Interviewer: Which surface of the target does the binder cover?

Designer: Mainly a helical stretch rich in hydrophobic side chains, plus neighboring loops, on a PTS EIIB type-4 domain-containing protein from Bacillota. Every structure and outcome here is computed rather than measured, so any statement about binding is a prediction from a modeled interface.

Interviewer: The target sequence is: MGKNFIRVDDRLIHGQIITKWAINLEIKNIVAIDDKTAANPMLKSIMTMSVPKNYKTYMCSMAESKEMIEKLDSEEGNNLIIVRFPSLLKELCRNEFRPQWINIGNVSKKEGAQYEITHNVFLSDADIEILEVLHGEGLKISFQLVPDTPLITWDKERHKYVRE

The starting nanobody, numbered sequentially like the target, is: QVQLVESGGGSVQAGGSLRLSCAASGSLSRFNIVGWYRQAPGKQRELVAAITKSGSTYYADFVKGRFTISRDNAKNTVYLQMNSLKPEDTAVYYCKALRYDEDTIIPLDEYWGQGTQVTVSS

Computed backbone of the complex, before any changes:
């Protein structure tokens, strides 16, 4: 059985960054989950072309993702699962799916995203609530752009954003 | 505002060739990717081939080396050379141009042509 790693990156598949993670985690399969991209064959082709051929890349909708991940879980090899936004994590991790960790790699600043966790990660109040739910369920959450980035964990940082 | 005009469709016997052209009213260089879809009666549109601004190409599995997509920036035109045509290739062929945000890969602009009929008889 392979291991599952979830990364949040609003650029979805970003060539060299994803490759560095794929090498570090010994990834066999990359699964990008994004409804708009999955519905657009041209975008799917671009995403597939941006990753070295030695990795198997799957672009699917959230609805397709459960069956895809179950298929890959029955095979040997590690999976890197990528979503664009923290808001997607609750559905992805619903029920019994438990990744090895969740890495919040890149979330660009948007209106309402008032909390800068790192230079690459800007979160809203709604995003903080989602991280708190996942943390309460025992999921490990980190903030790293690339594997060489010093590790920052939600467990250590959450006191800055959550009141008792 | 961009218009895409397809040409080169028609009827041909199986084993024959056709060359489709997609001429843009504006500069093709503003689009990250341009390509061809097809739609047979009663079926959904499907991507046939695509070419990026940098010249990278994509082909659907059913093409199996029979088609070649190319672009001519001086003529602002994308071509689909279709060889070894089969009756199963009968469809309306549509040109599509897509501009997306290069940082996020989110679609910004999409334009479709009106389509050109390709009919392949046995």
């Amino acid at each position: 059985m392979g291991k599952n790693f979830i990364r949040v990156d609003d650029r979805l598949i970003h060539g060299q960054i994803i490759t560095k993670w794929a090498i570090n985690l010994e990834i066999k399969n990359i699964v990008a989950i994004d409804d708009k991209t999955a519905a657009n064959p041209m975008l799917k082709s671009i995403m597939t072309m941006s990753v070295p051929k030695n990795y198997k890349t799957y672009m699917c909708s959230m609805a397709e993702s459960k069956e895809m991940i179950e298929k890959l879980d029955s095979e040997e090899g590690n999976n890197l699962i990528i979503v664009r936004f923290p808001s997607l994590l609750k559905e992805l991790c619903r029920n019994e799916f438990r990744p090895q960790w969740i890495n919040i790699g890149n979330v660009s600043k948007k209106e309402g995203a008032q909390y800068e966790i790192t230079h690459n990660v800007f979160l809203s109040d709604a995003d903080i609530e989602i991280l708190e739910v996942l943390h309460g369920e025992g999921l490990k959450i980190s903030f790293q752009l690339v594997p060489d980035t010093p590790l920052i964990t939600w467990d250590k940082e959450r006191h800055k954003y959550v009141r008792e | 505002q961009v218009q895409l005009v397809e040409s080169g469709g028609g009827s041909v016997q199986a084993g024959g060739s056709l060359r489709l052209s997609c001429a843009a009213s504006g500069s093709l260089s503003r689009f990250n990717i341009v390509g061809w879809y097809r739609q047979a009666p009663g079926k959904q549109r499907e991507l046939v081939a695509a070419i990026t601004k940098s010249g990278s190409t994509y082909y659907a599995d059913f093409v199996k080396g029979r088609f070649t997509i190319s672009r001519d920036n001086a003529k602002n035109t994308v071509y689909l050379q279709m060889n070894s045509l089969k009756p199963e290739d009968t469809a309306v062929y549509y040109c599509k141009a897509l501009r997306y945000d290069e940082d996020t890969i989110i679609p910004l602009d999409e334009y479709w042509g009106q389509g050109t009929q390709v009919t392949v008889s046995s």

Each design is compared with the parent sequence, the best so far. What comes of mutating tyrosine 100 to tryptophan and isoleucine 105 to phenylalanine in the nanobody's CDR3?

Designer: The design underperforms in silico. Both larger rings keep their target partners, Leu43 and Ile46 for Trp100 and Met47 for Phe105. Other contacts form, but the binder's Leu98 loses the target's Met42 and Leu43, suggesting that the added bulk disturbs neighboring packing.

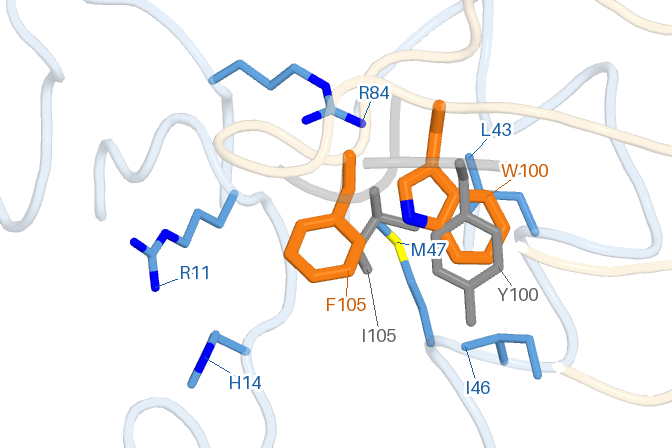
Tyrosine 100 to tryptophan and isoleucine 105 to phenylalanine near target Leu43, Ile46 and Met47, with old side chains gray, new ones orange and target residues blue. Throughout, dashed lines are the polar contacts of just the one model drawn; some don't hold up in repeat predictions, and the text doesn't count them.

Interviewer: And isoleucine 33 to methionine, in CDR1?

Designer: That roughly matches the parent sequence in silico. Methionine rests against the target's Met42 and Ile46 just as isoleucine does, one hydrophobic side chain replacing another. The parent sequence stays.

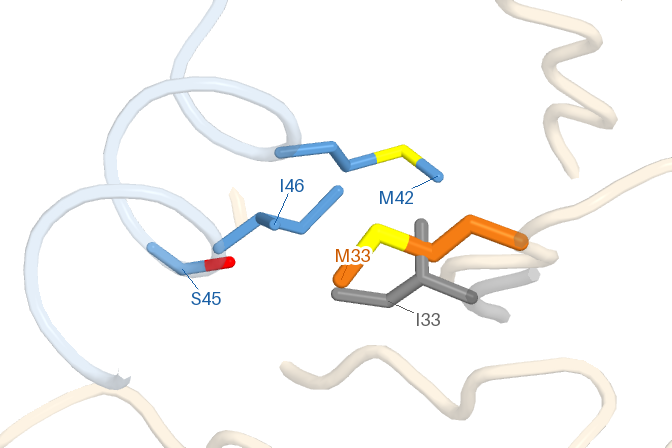
Isoleucine 33 to methionine beside target Met42, Ser45 and Ile46.

Interviewer: How about glycine 35 to alanine in CDR1, with aspartate 103 to tryptophan in CDR3?

Designer: It underperforms badly in silico. In the parent sequence, Gly35 grazes the target's Met42 and Asp103 its Arg11. The variant has no reliable placement, and either enlargement could be responsible.

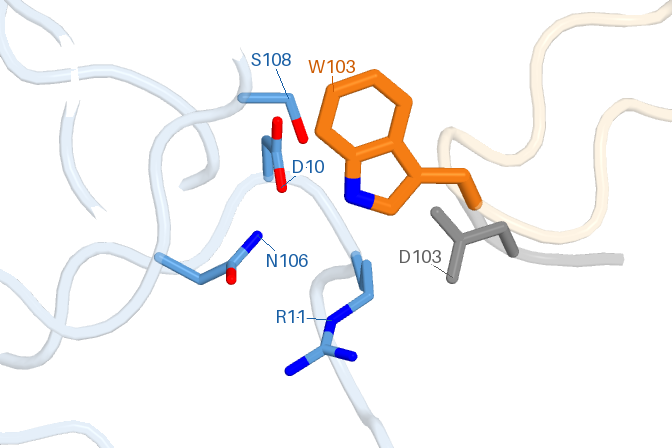
Aspartate 103 to tryptophan, overlaid on the parent pose, near target Asp10, Arg11 and Asn106.

Interviewer: Suppose CDR3 takes lysine 96 to glutamine and aspartate 103 to tyrosine.

Designer: In silico, the pair underperforms. Gln96 retains lysine's contact with target Met42, while Tyr103 lies against target Arg11 and hydrogen bonds to target Asn106. Those added contacts don't explain the decline, though removing two charges might matter.

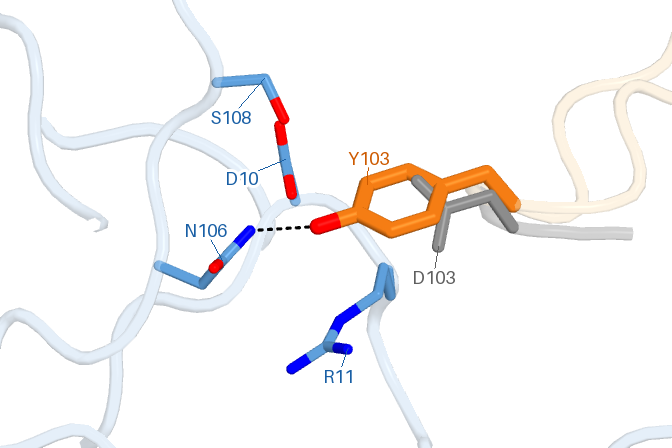
Aspartate 103 to tyrosine among target Asp10, Arg11, Asn106 and Ser108.

Interviewer: What if lysine 96 to glutamine accompanies glycine 35 to tyrosine?

Designer: The design underperforms by a wide margin in silico. Both original residues face the target's Met42, and after the mutations the binder cannot be confidently positioned. Crowding by the ring is plausible, but this pair doesn't isolate it.

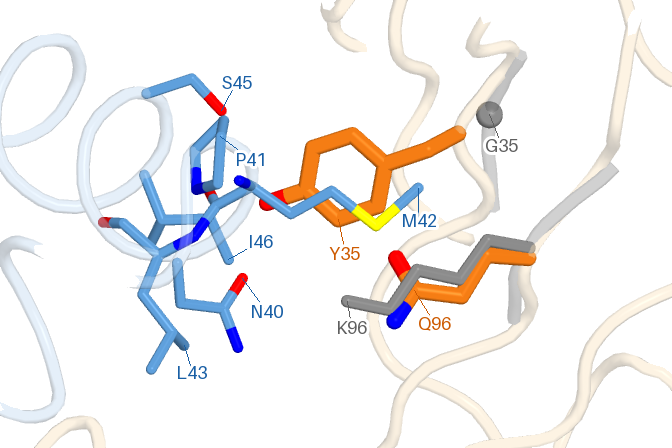
Glycine 35 to tyrosine and lysine 96 to glutamine, overlaid on the parent pose, around target Pro41, Met42 and Leu43.

Interviewer: And glycine 35 to leucine alone?

Designer: It severely underperforms in silico, with no dependable pose. Glycine has no side chain, and I infer that it leaves room for the target's Met42. That fits the designs containing alanine and tyrosine here too.

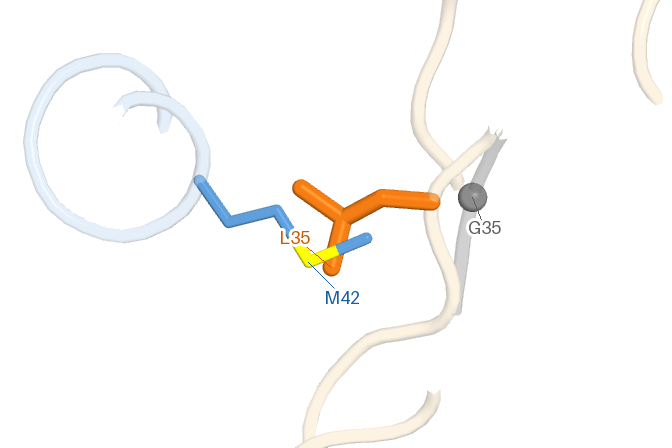
Glycine 35 to leucine, overlaid on the parent pose, next to target Met42.

Interviewer: In CDR2, what does tyrosine 58 to glycine do?

Designer: This mutation underperforms in silico. Tyrosine's ring lies against the target's Ser45, and without it the docking becomes uncertain. The broad side chain probably helps seat the binder on the helix.

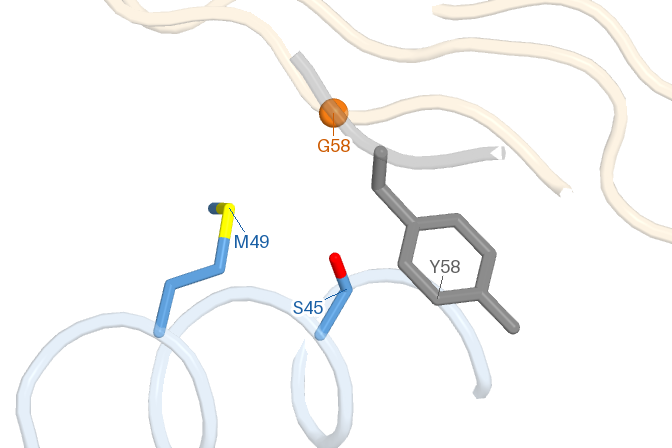
Tyrosine 58 to glycine near target Ser45 and Met49.

Interviewer: How does isoleucine 33 to valine fare with tyrosine 100 to tryptophan?

Designer: Together they underperform in silico. The shorter valine keeps target Met42 but no longer reaches Ile46. Trp100 preserves tyrosine's partners, yet despite gains elsewhere, the binder's Leu98 again loses target Leu43. Both Trp100 designs share that loss, though neither tests tryptophan alone.

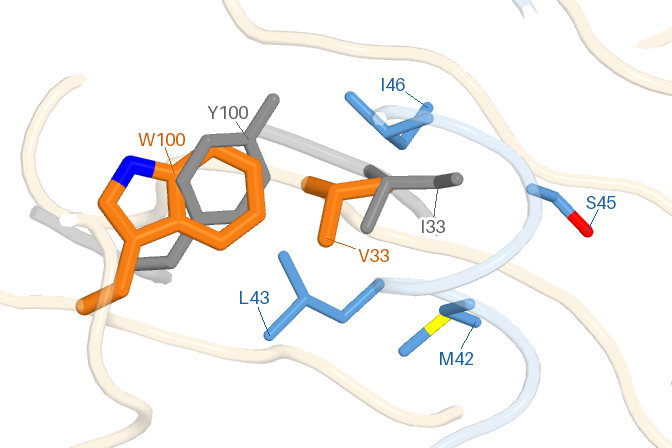
Isoleucine 33 to valine and tyrosine 100 to tryptophan against target Met42, Leu43 and Ile46.

Interviewer: What about isoleucine 33 to tryptophan?

Designer: It comes out about level in silico, so the parent sequence stands. Tryptophan keeps target Met42 and Ile46 and adds a hydrogen bond to Ser45. However, the pose shifts: the binder's Ile105 gains target Ile46, while its Tyr37, Leu47 and Lys96 lose Met42. The gains and losses seem to cancel.

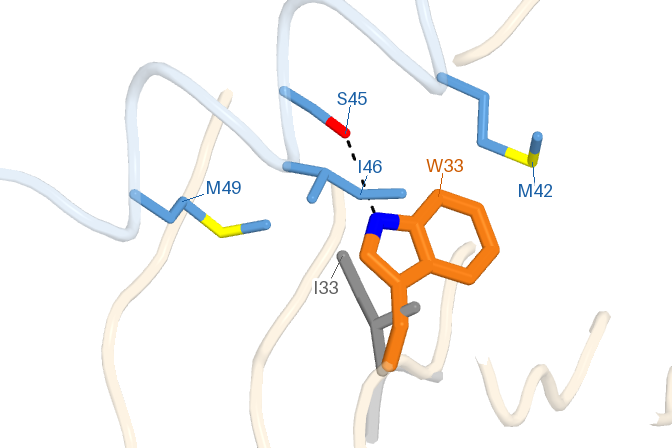
Isoleucine 33 to tryptophan near target Met42, Ser45 and Ile46, with the old binder overlaid on the new pose.

Interviewer: And isoleucine 33 to asparagine?

Designer: Asparagine underperforms in silico and yields no trustworthy complex. A small polar amide is probably a poor partner for the target's Met42 and Ile46, which isoleucine, methionine and tryptophan can all cover with nonpolar surface.

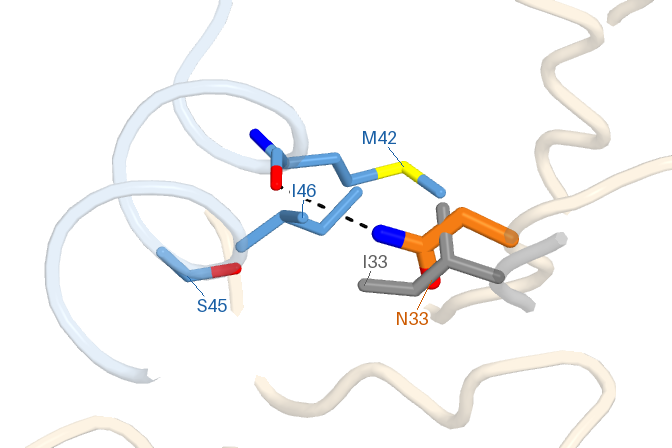
Isoleucine 33 to asparagine facing target Met42, Ser45 and Ile46.

Interviewer: In CDR3, what happens with proline 107 to leucine?

Designer: The design outperforms in silico and becomes the parent sequence. Proline sits against target Leu43, whereas leucine only brushes Asn40 and Leu43, and the binder's Ile105 loses target Met47. These contacts don't account for the gain. Removing proline's backbone constraint may let the loop settle differently.

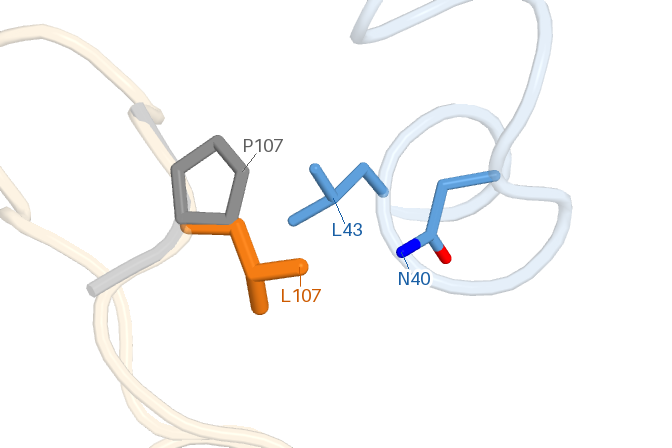
Proline 107 to leucine beside target Asn40 and Leu43.

Interviewer: With Leu107 carried forward, what of threonine 104 to histidine and isoleucine 105 to aspartate?

Designer: That combination drastically underperforms in silico. In the new parent sequence, both CDR3 residues hydrogen bond through their backbones to target Arg84, and Ile105 also meets target Ile46. The variant finds no convincing pose. A charge beside that hydrophobic residue could be costly, although histidine may contribute.

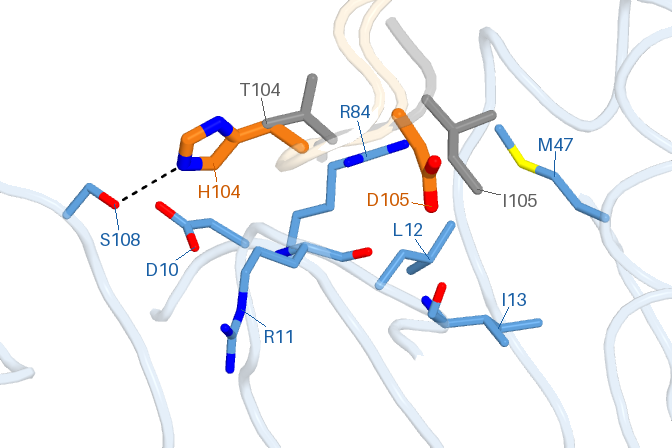
Threonine 104 to histidine and isoleucine 105 to aspartate near target Arg11, Ile13, Met47 and Arg84.

Interviewer: How do leucine 98 to isoleucine and isoleucine 105 to threonine compare?

Designer: They underperform in silico. Ile98 keeps target Met42 and Leu43. Thr105 retains the backbone bond, adds hydrogen bonds to target Arg84 and the Arg11 backbone, and trades Ile46 for Met47. Among other rearrangements, the binder's Tyr100 also loses Ile46 and its Thr52 loses Met49. The new polar bonds apparently don't compensate for the altered packing.

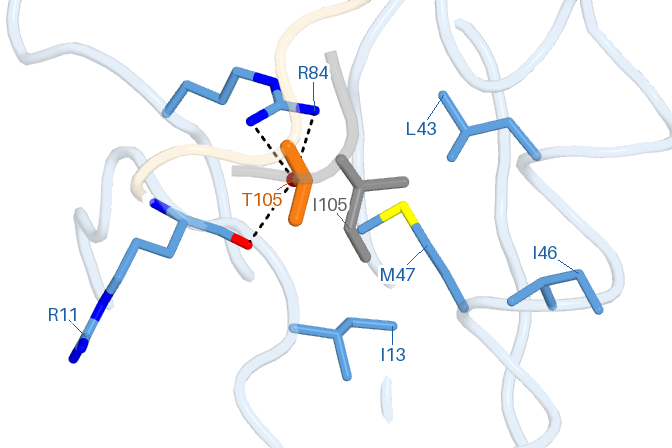
Isoleucine 105 to threonine among target Arg11, Ile46, Met47 and Arg84.

Interviewer: Take tyrosine 58 to aspartate with leucine 98 to proline.

Designer: In silico, this underperforms heavily. In the parent sequence, Tyr58 spans the target's Ser45, Thr48 and Met49, while Leu98 covers its Met42 and Leu43. No credible pose remains. Aspartate lacks the ring and proline restricts the backbone, so either could do the damage.

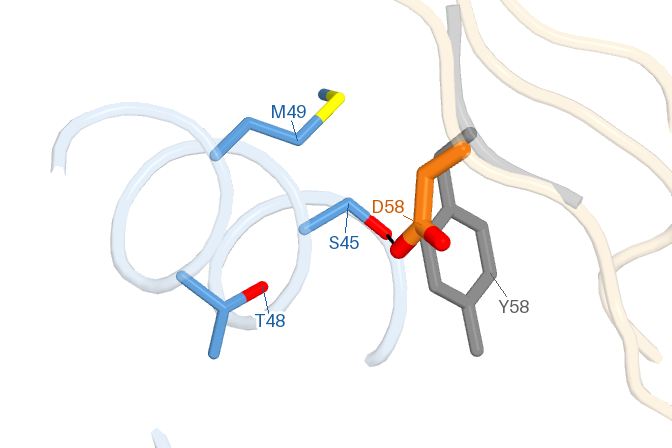
Tyrosine 58 to aspartate opposite target Ser45, Thr48 and Met49.

Interviewer: What about isoleucine 106 to valine and leucine 107 to tyrosine, both in CDR3?

Designer: The design greatly underperforms in silico, and its placement is unresolved. The original residues only skim the target, Ile106 at Arg84 and Leu107 at Asn40 and Leu43. Such light contacts explain little, so loop shape may be what matters here.

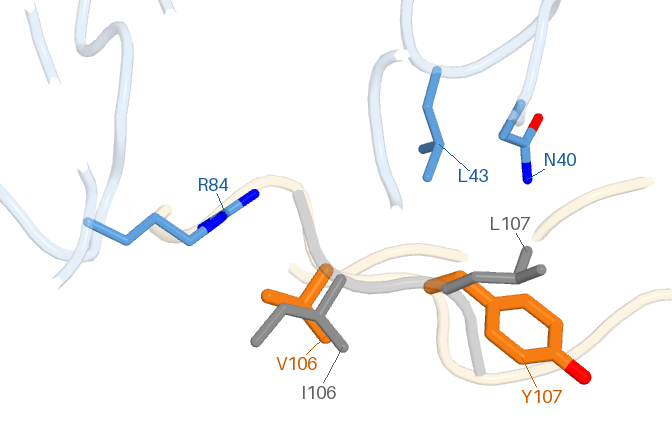
Isoleucine 106 to valine and leucine 107 to tyrosine near target Asn40, Leu43 and Arg84.

Interviewer: And tyrosine 100 to phenylalanine with aspartate 103 to glycine?

Designer: This pair underperforms in silico. Phe100 still contacts target Leu43 and Ile46, and Gly103 stays at the fringe of Arg11. With the partners unchanged, the cause is unclear. The missing hydroxyl, the lost charge near arginine or a looser loop could each play a part.

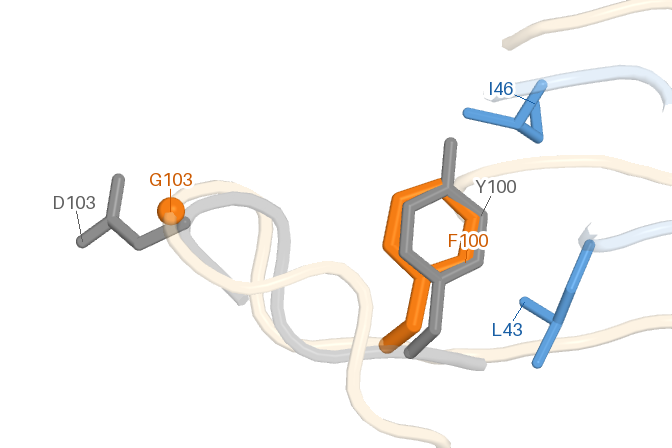
Tyrosine 100 to phenylalanine and aspartate 103 to glycine, with target Leu43 and Ile46.

Interviewer: How does isoleucine 33 to methionine do alongside threonine 52 to lysine in CDR2?

Designer: It outperforms the parent sequence in silico, and both mutations are kept. In that parent, Ile33 contacts only target Met42, whereas Met33 reaches Met42, Ile46 and Met49. Lys52 meets Met49 as threonine does, perhaps through its hydrocarbon stem, and the binder's Ile105 gains target Ile13. Broader hydrophobic coverage may explain the improvement. Methionine alone makes little difference in the starting sequence, but it isn't isolated alongside Leu107, so neither mutation gets sole credit.

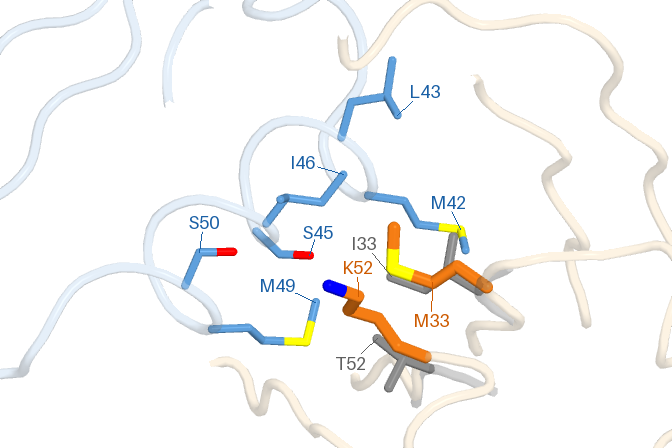
Isoleucine 33 to methionine and threonine 52 to lysine along target Met42, Ile46 and Met49.

Interviewer: Which design is best overall?

Designer: That one, carrying Met33, Lys52 and Leu107. It far outperforms the starting nanobody in silico, with a confidently modeled interface.

Its sequence is: QVQLVESGGGSVQAGGSLRLSCAASGSLSRFNMVGWYRQAPGKQRELVAAIKKSGSTYYADFVKGRFTISRDNAKNTVYLQMNSLKPEDTAVYYCKALRYDEDTIILLDEYWGQGTQVTVSS

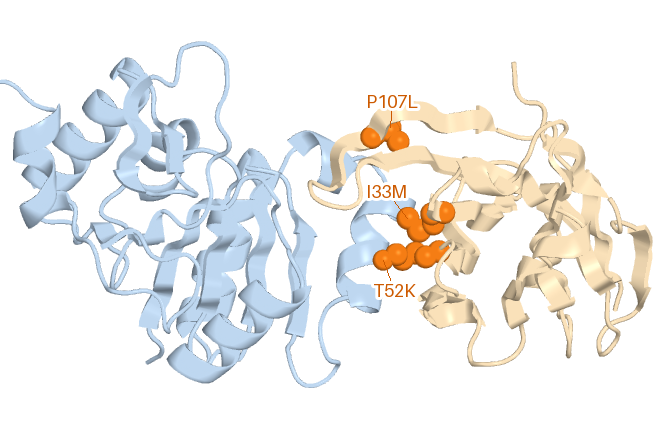
The final complex, with the target pale blue, the binder pale orange and side chains that differ from the start as orange spheres.

Interviewer: What does this target want from a binder?

Designer: The predictions favor nonpolar coverage of its helix, especially Met42, Leu43, Ile46 and Met49. On the binder, framework Tyr37 and Leu47 cover target Pro41 and Met42, while Lys96, Leu98 and Tyr100 extend that coverage toward Leu43 and Ile46. Position 33 suits a sizable hydrophobic side chain and position 58 a tyrosine ring, with Lys52 and Ser56 bordering target Met49.

At the target's loops, the favored arrangement has the binder's Thr104 and Ile105 backbones bonding to Arg84, its Ile105 side chain against Ile13, and its Asp103 beside Arg11. Leucine is preferred to proline at binder position 107.

The predictions argue against anything larger than glycine at binder position 35, a small polar residue at 33, or removing the ring at 58. More tentatively, since the evidence comes from paired mutations, they disfavor tryptophan at 100 and polar replacements at 105. Extra hydrogen bonds are not enough to raise predicted affinity in these designs, so preserving the packing around the helix comes first.